Designing a minibinder against WD repeat-containing protein 37

A phenylalanine on one strand of WD repeat-containing protein 37 marked this site, with small side chains, arginines and a leucine-bearing loop around it. Every structure, and every shift in binding, was a computed prediction that no experiment checked.

Target sequence: MLFRSVTSTVFSKDDKVVSGSDDRTVKVWELRNMRSALATIRTDSSVNRLAVSNAGIIAIPHDNRQIRLFDLNGQRVARLPRTSRQGHRRMVSSVAWAEEPLLNCDLFSCGFDRRVFGWSIILPKDN

Starting binder, 63 residues: SYFFEADLKDIFIDENGERMWSAVFTIEKDGKTRHYYKPIPASLSDQELLQEVMRRKREILEQ

The two are predicted to dock like this:
């Protein structure tokens, strides 16, 4: 068993696996070497059901209503800005990447505030 | 930037006895912000909910 108190596990490109844990960490693994993590992301809030995009961007929803984005090397790519008065009012429980340009949103999130938000995300090109 | 997509209002029981969210979708279409009332099964997991919201948005945008 490679994960303690794992809350979610998601497969990604290039034989990578991403896991979230009750210990507030997200780890990136290679399928051929699950004995040690390639990257460890430590956060200050509980990690809920995360998702990884086809491009390898990890979206991490948190109990503290934040959503943070990291690449598969464990580098922070973005933190979703809260609008001046909008955003989840309670914990963010799950996220999903959109696969369709028609939706005009890159990421969808849901939380205990009984709301679903769509997000347009601008990422650095060469990361 | 952010877009508010859906608000899950109240639960009701439909004609078939199923628990449903009374949900309001807020979607920009034809240059206007529009509101669509779409019941969503209350039994969906969070992941199923997100997929259903995406599906409904797609349907609305394709009309």
């Amino acid at each position: 068993m490679l994960f303690r108190s794992v809350t979610s596990t998601v497969f990604s490109k290039d034989d990578k696996v991403v896991s979230g844990s009750d210990d507030r960490t997200v780890k990136v693994w290679e399928l051929r070497n699950m004995r040690s993590a390639l990257a460890t992301i430590r956060t200050d809030s509980s990690v809920n059901r995360l998702a990884v995009s086809n491009a390898g961007i990890i979206a991490i929803p948190h109990d503290n209503r934040q959503i943070r984005l990291f690449d598969l090397n464990g580098q922070r790519v973005a933190r979703l800005p809260r609008t001046s008065r909008q955003g989840h009012r309670r914990m963010v429980s799950s996220v999903a990447w959109a696969e369709e340009p028609l939706l005009n949103c890159d990421l969808f999130s849901c939380g205990f505030d009984r709301r679903v938000f769509g997000w347009s995300i601008i990422l650095p090109k060469d990361n | 930037s952010y877009f508010f997509e859906a608000d899950l209002k109240d639960i009701f029981i439909d004609e078939n006895g199923e628990r449903m969210w009374s949900a309001v979708f807020t979607i920009e279409k034809d240059g206007k912000t529009r509101h669509y009332y779409k019941p969503i099964p209350a039994s969906l997991s969070d992941q199923e909910l997100l997929q259903e919201v995406m599906r409904r948005k797609r349907e609305i945008l394709e009309q």

That phenylalanine was the target's Phe108. The binder laid its helix over Phe108 and the neighbouring Ser93 to Ala96 stretch, while its first strand paired with the target strand running from Arg114 to Gly118. Each variant was built on the baseline, the best design up to that point, and compared with it. All mutations were in the binder.

1. Q47L changed a helix glutamine that lay against target Arg49 and hydrogen-bonded to Ser94 and the Val95 backbone. The mutation appeared inconsequential for predicted binding. Leu47 made no lasting contact, but binder Asp46 gained a hydrogen bond to target Ser94, which may have offset the loss.

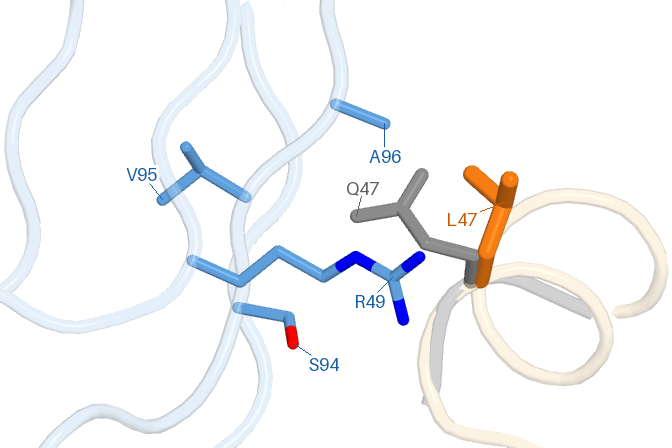
Q47L near target Arg49, Ser94 and Val95, with the old side chain gray, the new one orange and target residues blue. In every panel, a dashed line is a polar contact in that particular model; the description keeps to bonds found in a majority of the models.

2. L8D+R58S altered Leu8, a first-strand residue that met target Arg114 through both packing and a backbone hydrogen bond, and helix Arg58, which formed a salt bridge with target Glu100. Predicted binding strength seemed far lower than for the baseline. Both new residues only grazed the target, and binder Ala6 lost its backbone bond to target Val116. Either mutation could have been responsible.

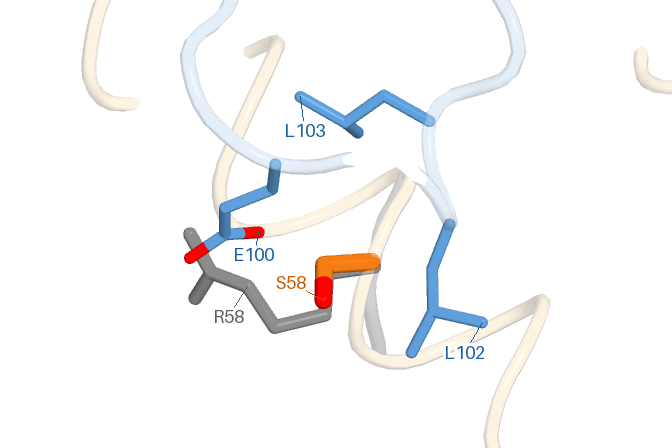
R58S near target Glu100, Leu102 and Leu103.

3. A6N+Q47T replaced Ala6, whose backbone paired with target Val116, and Gln47, the partner of target Arg49, Ser94 and Val95. For this variant, the computed strength of binding shrank sharply. Asn6 kept the backbone bond, while Thr47 hardly reached the target. Since leucine had been tolerated at position 47, suspicion fell on Asn6, although it was never tested alone.

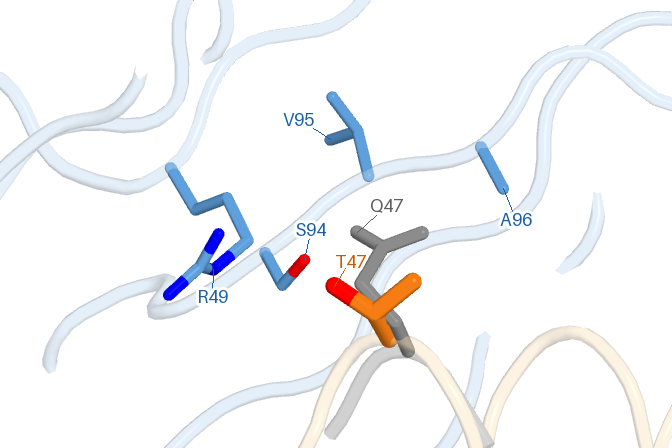
Q47T near target Arg49, Ser94 and Val95.

4. V53F enlarged a helix valine resting on target Phe108 and Val116. It appeared detrimental to modelled binding. Phe53 touched the same pair, but farther along the helix Asp46, Gln47 and Leu49 each lost a contact with the target. The ring probably needed more room than was available and disturbed the seating of the helix.

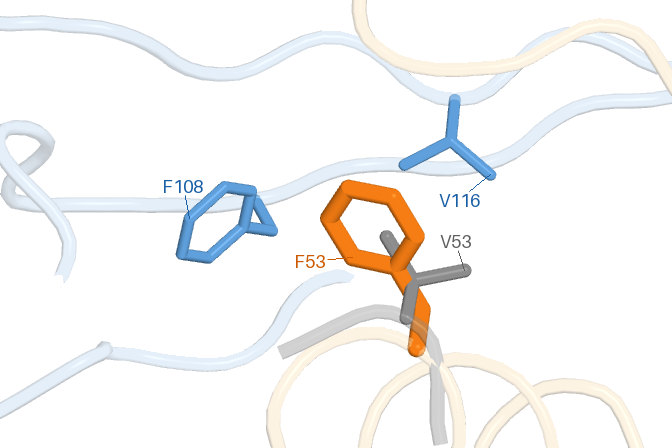
V53F beside target Phe108 and Val116.

5. F3I+L50Y changed first-strand Phe3, which touched target Cys105 and paired with Gly118, and helix Leu50, which nestled among target Ser94, Val95, Ala96, Phe108, Ser109, Cys110 and Val116. Expected binding strength seemed far below the baseline's. The variant could not be placed reliably on the target. Tyrosine may have overfilled the leucine's pocket, but the effect of Ile3 could not be separated.

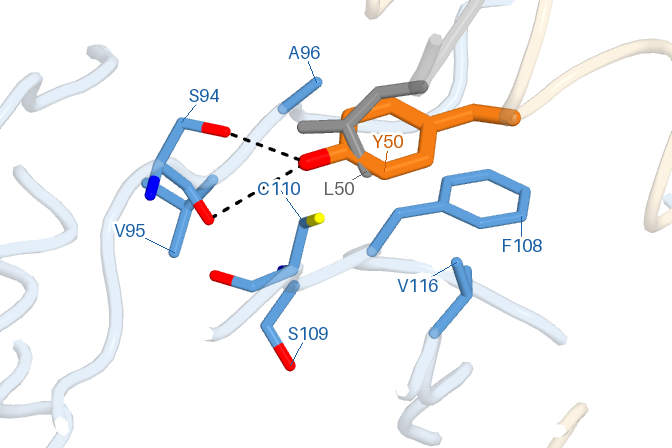
L50Y among target Ser94, Val95, Ala96, Phe108 and Val116.

6. L8Q+E62D replaced Leu8, which lay along target Arg114, and Glu62, which touched target Leu102 from the end of the helix. For this variant, the predicted strength of binding fell. Gln8 preserved the backbone bond to Arg114 but not the packing, and the shorter Asp62 had no stable partner. Both losses of surface contact may have mattered.

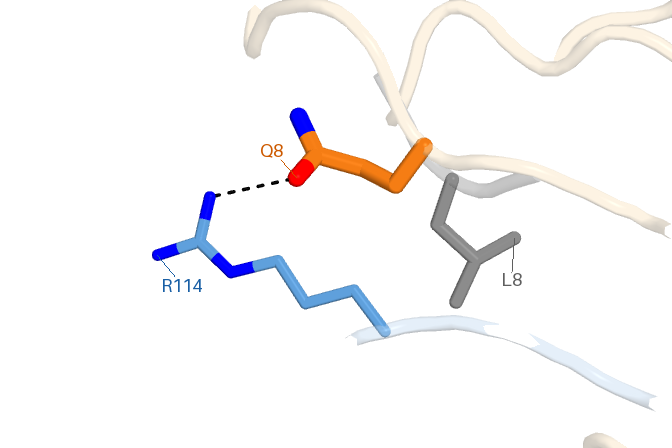
L8Q beside target Arg114.

7. S1T+L50I changed the terminal Ser1, backbone-bonded to target Ser120, and Leu50 in its pocket beside target Phe108. The pair appeared highly detrimental to computed binding. Thr1 merely leaned on Ser120, and Ile50 no longer reached target Ala96, Phe108 or Val116. Isoleucine branches closer to the backbone than leucine and plausibly filled the pocket less well, though Thr1 may have contributed.

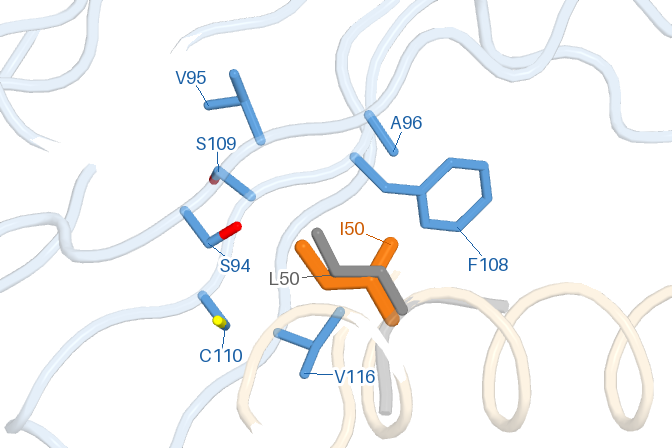
L50I among target Ser94, Ala96, Phe108, Cys110 and Val116.

8. L8D, now alone, removed the leucine that packed and paired with target Arg114. Modelled binding strength seemed much lower than for the baseline. Asp8 held no contact, and the bond between binder Ala6 and target Val116 vanished again, so this mutation could by itself account for a loss like that of variant 2. An acid might seem a natural partner for arginine, but leucine probably served by covering its hydrocarbon stem, and aspartate also suits strands poorly.

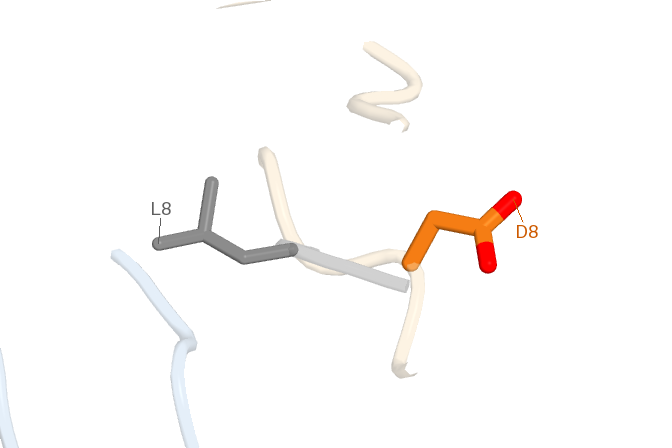
L8D, with the old binder laid onto the new pose and no target residue near enough to draw.

9. S1D+F4L altered Ser1, paired with target Ser120, and first-strand Phe4, which rested on target Arg115 and Phe117. For this variant, the expected strength of binding declined. Both new residues kept those partners, while target Val116 exchanged a contact with binder Leu49 for one with Ala6. The contacts offered no clear explanation.

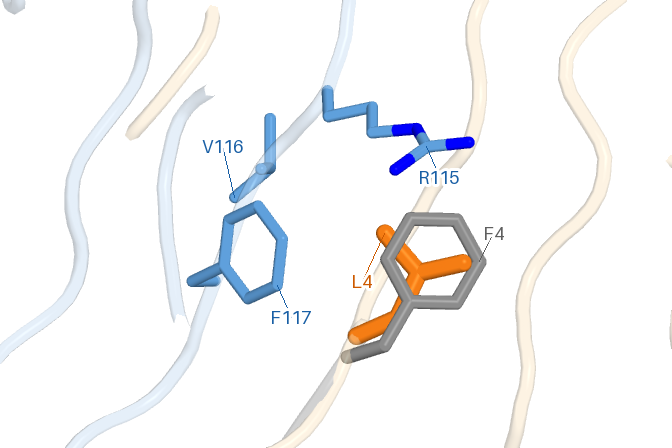
F4L beside target Arg115, Val116 and Phe117.

10. Q51E put a charge on a helix glutamine that only brushed target Ala96. It appeared to make little difference to predicted binding. Glu51 made no persistent contact, so the position probably lay outside the working interface.

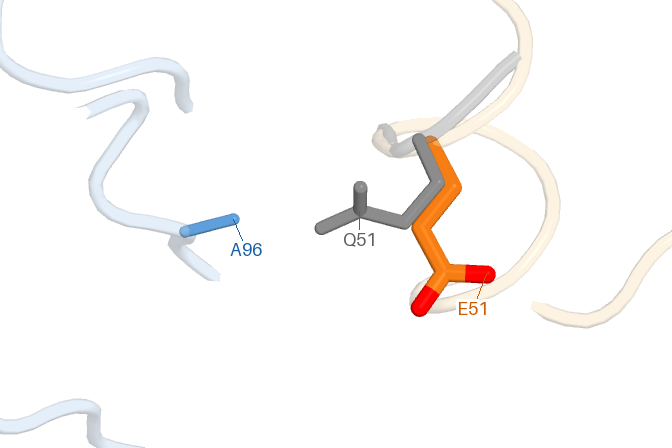
Q51E near target Ala96.

11. L50E introduced an acid in place of the leucine enclosed by target Val95, Ala96, Phe108, Val116 and their neighbours. Computed binding strength seemed far lower than for the baseline. No trustworthy bound arrangement emerged. This single mutation showed the sensitivity of position 50 directly, most likely because burying a charge in a largely nonpolar pocket is costly.

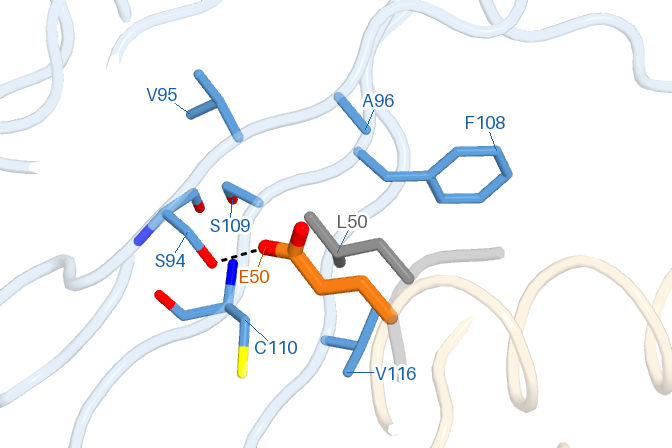
L50E among target Val95, Ala96, Phe108 and Val116.

12. S1N replaced the serine whose backbone bonded to target Ser120. For this variant, the modelled strength of binding persisted. Asn1 made the same bond, as suited an interaction that did not run through the side chain.

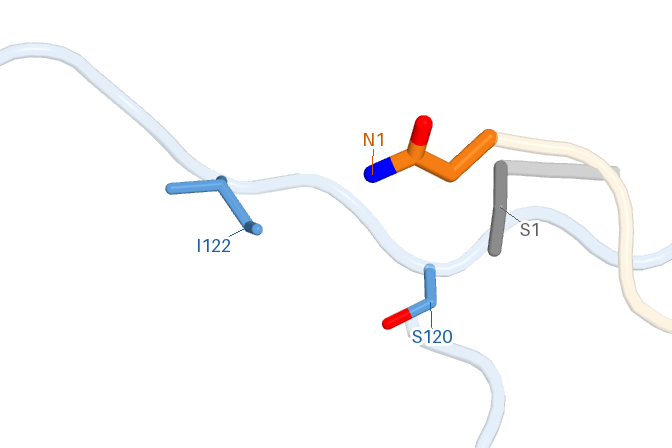
S1N near target Ser120 and Ile122.

13. D7E+K38I changed first-strand Asp7, which scarcely reached target Arg114 and Arg115, and third-strand Lys38, which had no regular contact with the target. The pair appeared beneficial to predicted binding and became the new baseline. Glu7 lay against Arg115, while Ile38 stayed off the interface. The longer acid may have reached the arginine more easily, and isoleucine may have steadied the binder's sheet, but neither was tested separately.

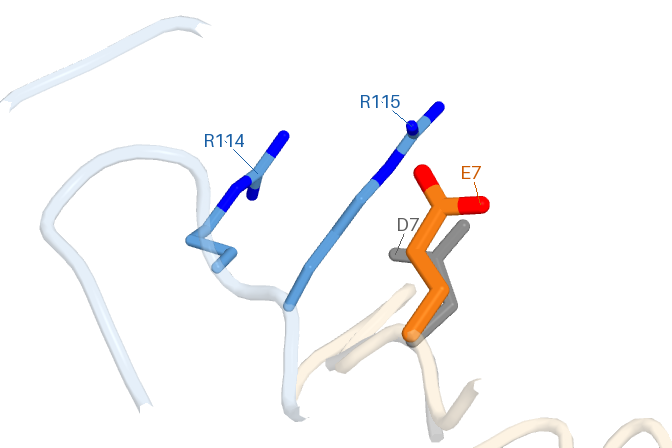
D7E beside target Arg114 and Arg115.

14. Y2E+L50W replaced first-strand Tyr2, by now only skimming target Gly118 and Trp119, and Leu50 in the pocket beside target Phe108. Expected binding strength seemed far below that of the new baseline. The complex could not be modelled with confidence. Glu2 may have played a part, but an oversized tryptophan fitted the earlier evidence that the pocket required leucine's shape as well as its nonpolar character.

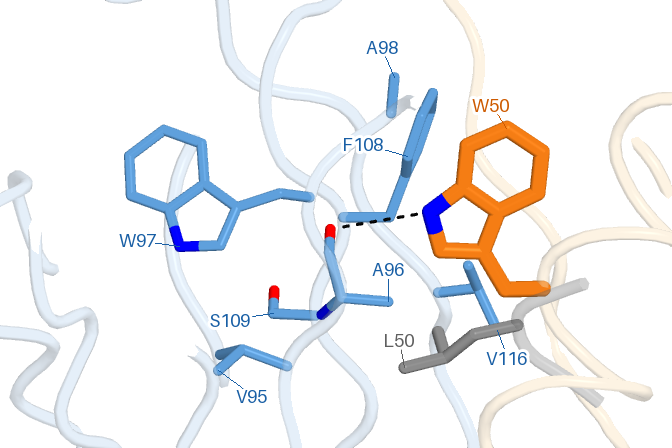
L50W among target Val95, Ala96, Trp97, Phe108 and Val116.

15. K57L changed a helix lysine that rested on target Leu103 and Phe108 and hydrogen-bonded to the Leu103 backbone. For this variant, the predicted strength of binding grew, and the mutation joined the baseline. Leu57 sat against target Leu102 and Phe108. Binder Tyr2 and Ile27 gained contact with target Leu103, as did Phe3 with Arg85, while Met54 and Glu62 each lost a contact with the leucine loop. Removing a charge from this oily patch probably outweighed the lost hydrogen bond.

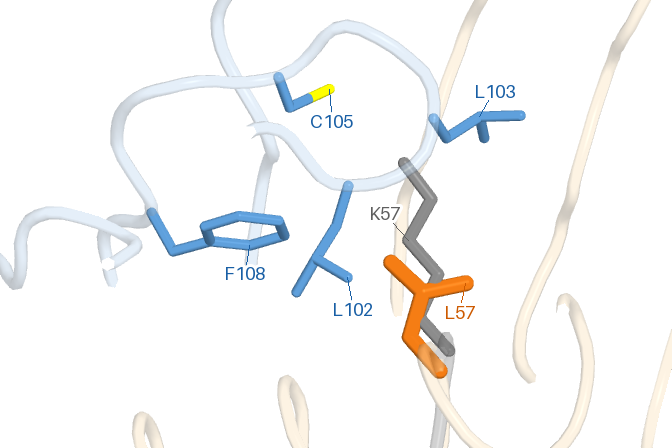
K57L beside target Leu102, Leu103 and Phe108.

16. E5D+K29I altered first-strand Glu5, which lay on target Arg115 and Phe117 and formed a salt bridge with the arginine, and second-strand Lys29, which touched target Leu103. The pair appeared neutral for computed binding and was not kept. Asp5 retained the salt bridge and the Phe117 contact, and Ile29 still met Leu103, which suggested that the main interactions had survived.

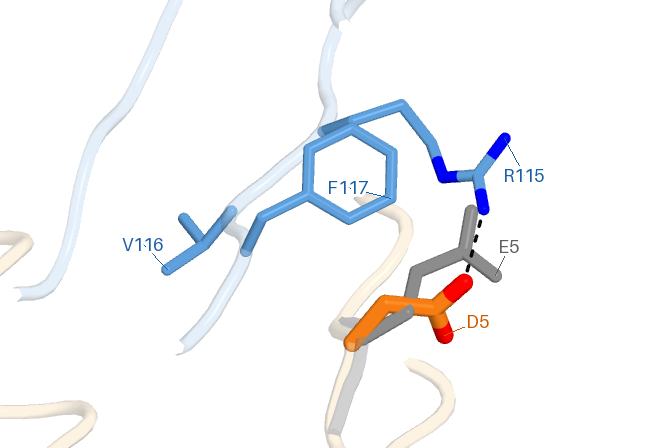
E5D beside target Arg115, Val116 and Phe117.

17. F4W+L61Y enlarged Phe4, which in this baseline rested on target Phe108 and paired with Gly118, and helix Leu61, which covered target Leu102 and Leu103. Modelled binding strength seemed lower than for the baseline. Trp4 added contact with Leu103, but Tyr61 lost Leu102, binder Tyr2 left Leu103, and binder Phe3 and Glu28 parted from target Arg85. One or both larger rings may have crowded their neighbours.

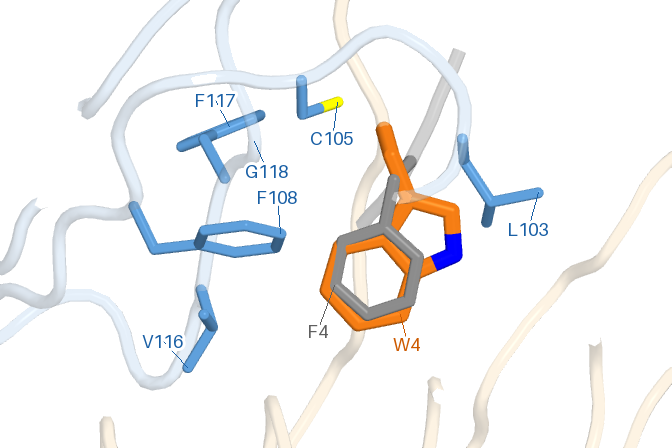
F4W near target Leu103, Phe108 and Gly118.

18. F3E+W21Q removed two aromatics: Phe3, now against target Arg85 and Gln86, and second-strand Trp21, which lay on target Arg114. For this variant, the predicted strength of binding dropped. Gln21 hydrogen-bonded to Arg114, Glu3 paired with target Gly118, binder Tyr2 swung toward target Phe117 and Trp119, and the salt bridge from binder Glu28 to Arg85 broke. The first strand seemed to have slipped, and polar contacts may have been poor substitutes for rings lying on arginines.

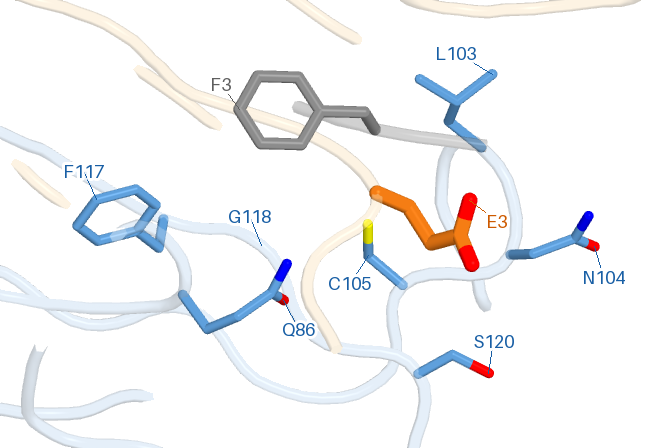
F3E near target Gln86, Cys105, Gly118 and Ser120.

The best design carried D7E+K38I+K57L. It was predicted to bind far better than the starting design, with a confidently modelled interface.

Final binder: SYFFEAELKDIFIDENGERMWSAVFTIEKDGKTRHYYIPIPASLSDQELLQEVMRRLREILEQ

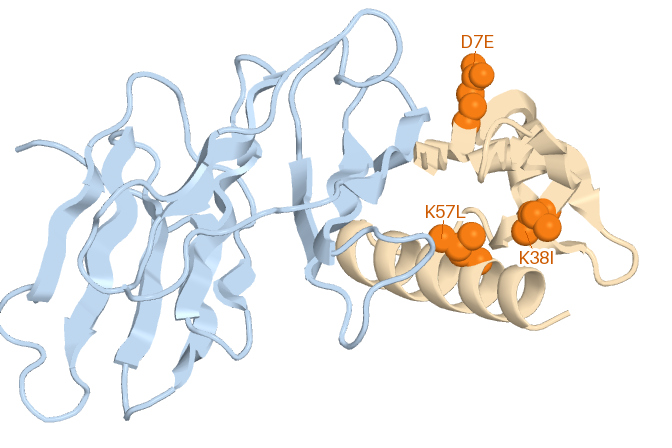
The final complex, with the target pale blue, the binder pale orange and the side chains that differ from the start as orange spheres.

The predictions favored a helix anchored by Leu50 in the pocket beside target Phe108, a compact valine at binder position 53, and leucine at 57 against target Leu102 and Phe108. They also favored a first strand paired with target Arg114, Val116 and Gly118, with Leu8 covering Arg114. Acids at binder positions 5 and 7 formed salt bridges with target Arg115 in the final model, although the gain from Glu7 was never separated from that of Ile38. Paired mutations gave weaker support for keeping Phe3, Phe4, Ala6, Trp21 and Leu61, while positions 1, 47 and 51 each tolerated a single substitution. The changes to avoid, by these predictions, were a charge at position 50, aspartate at 8 and a bulky ring at 53, and probably also larger or differently branched side chains at 50.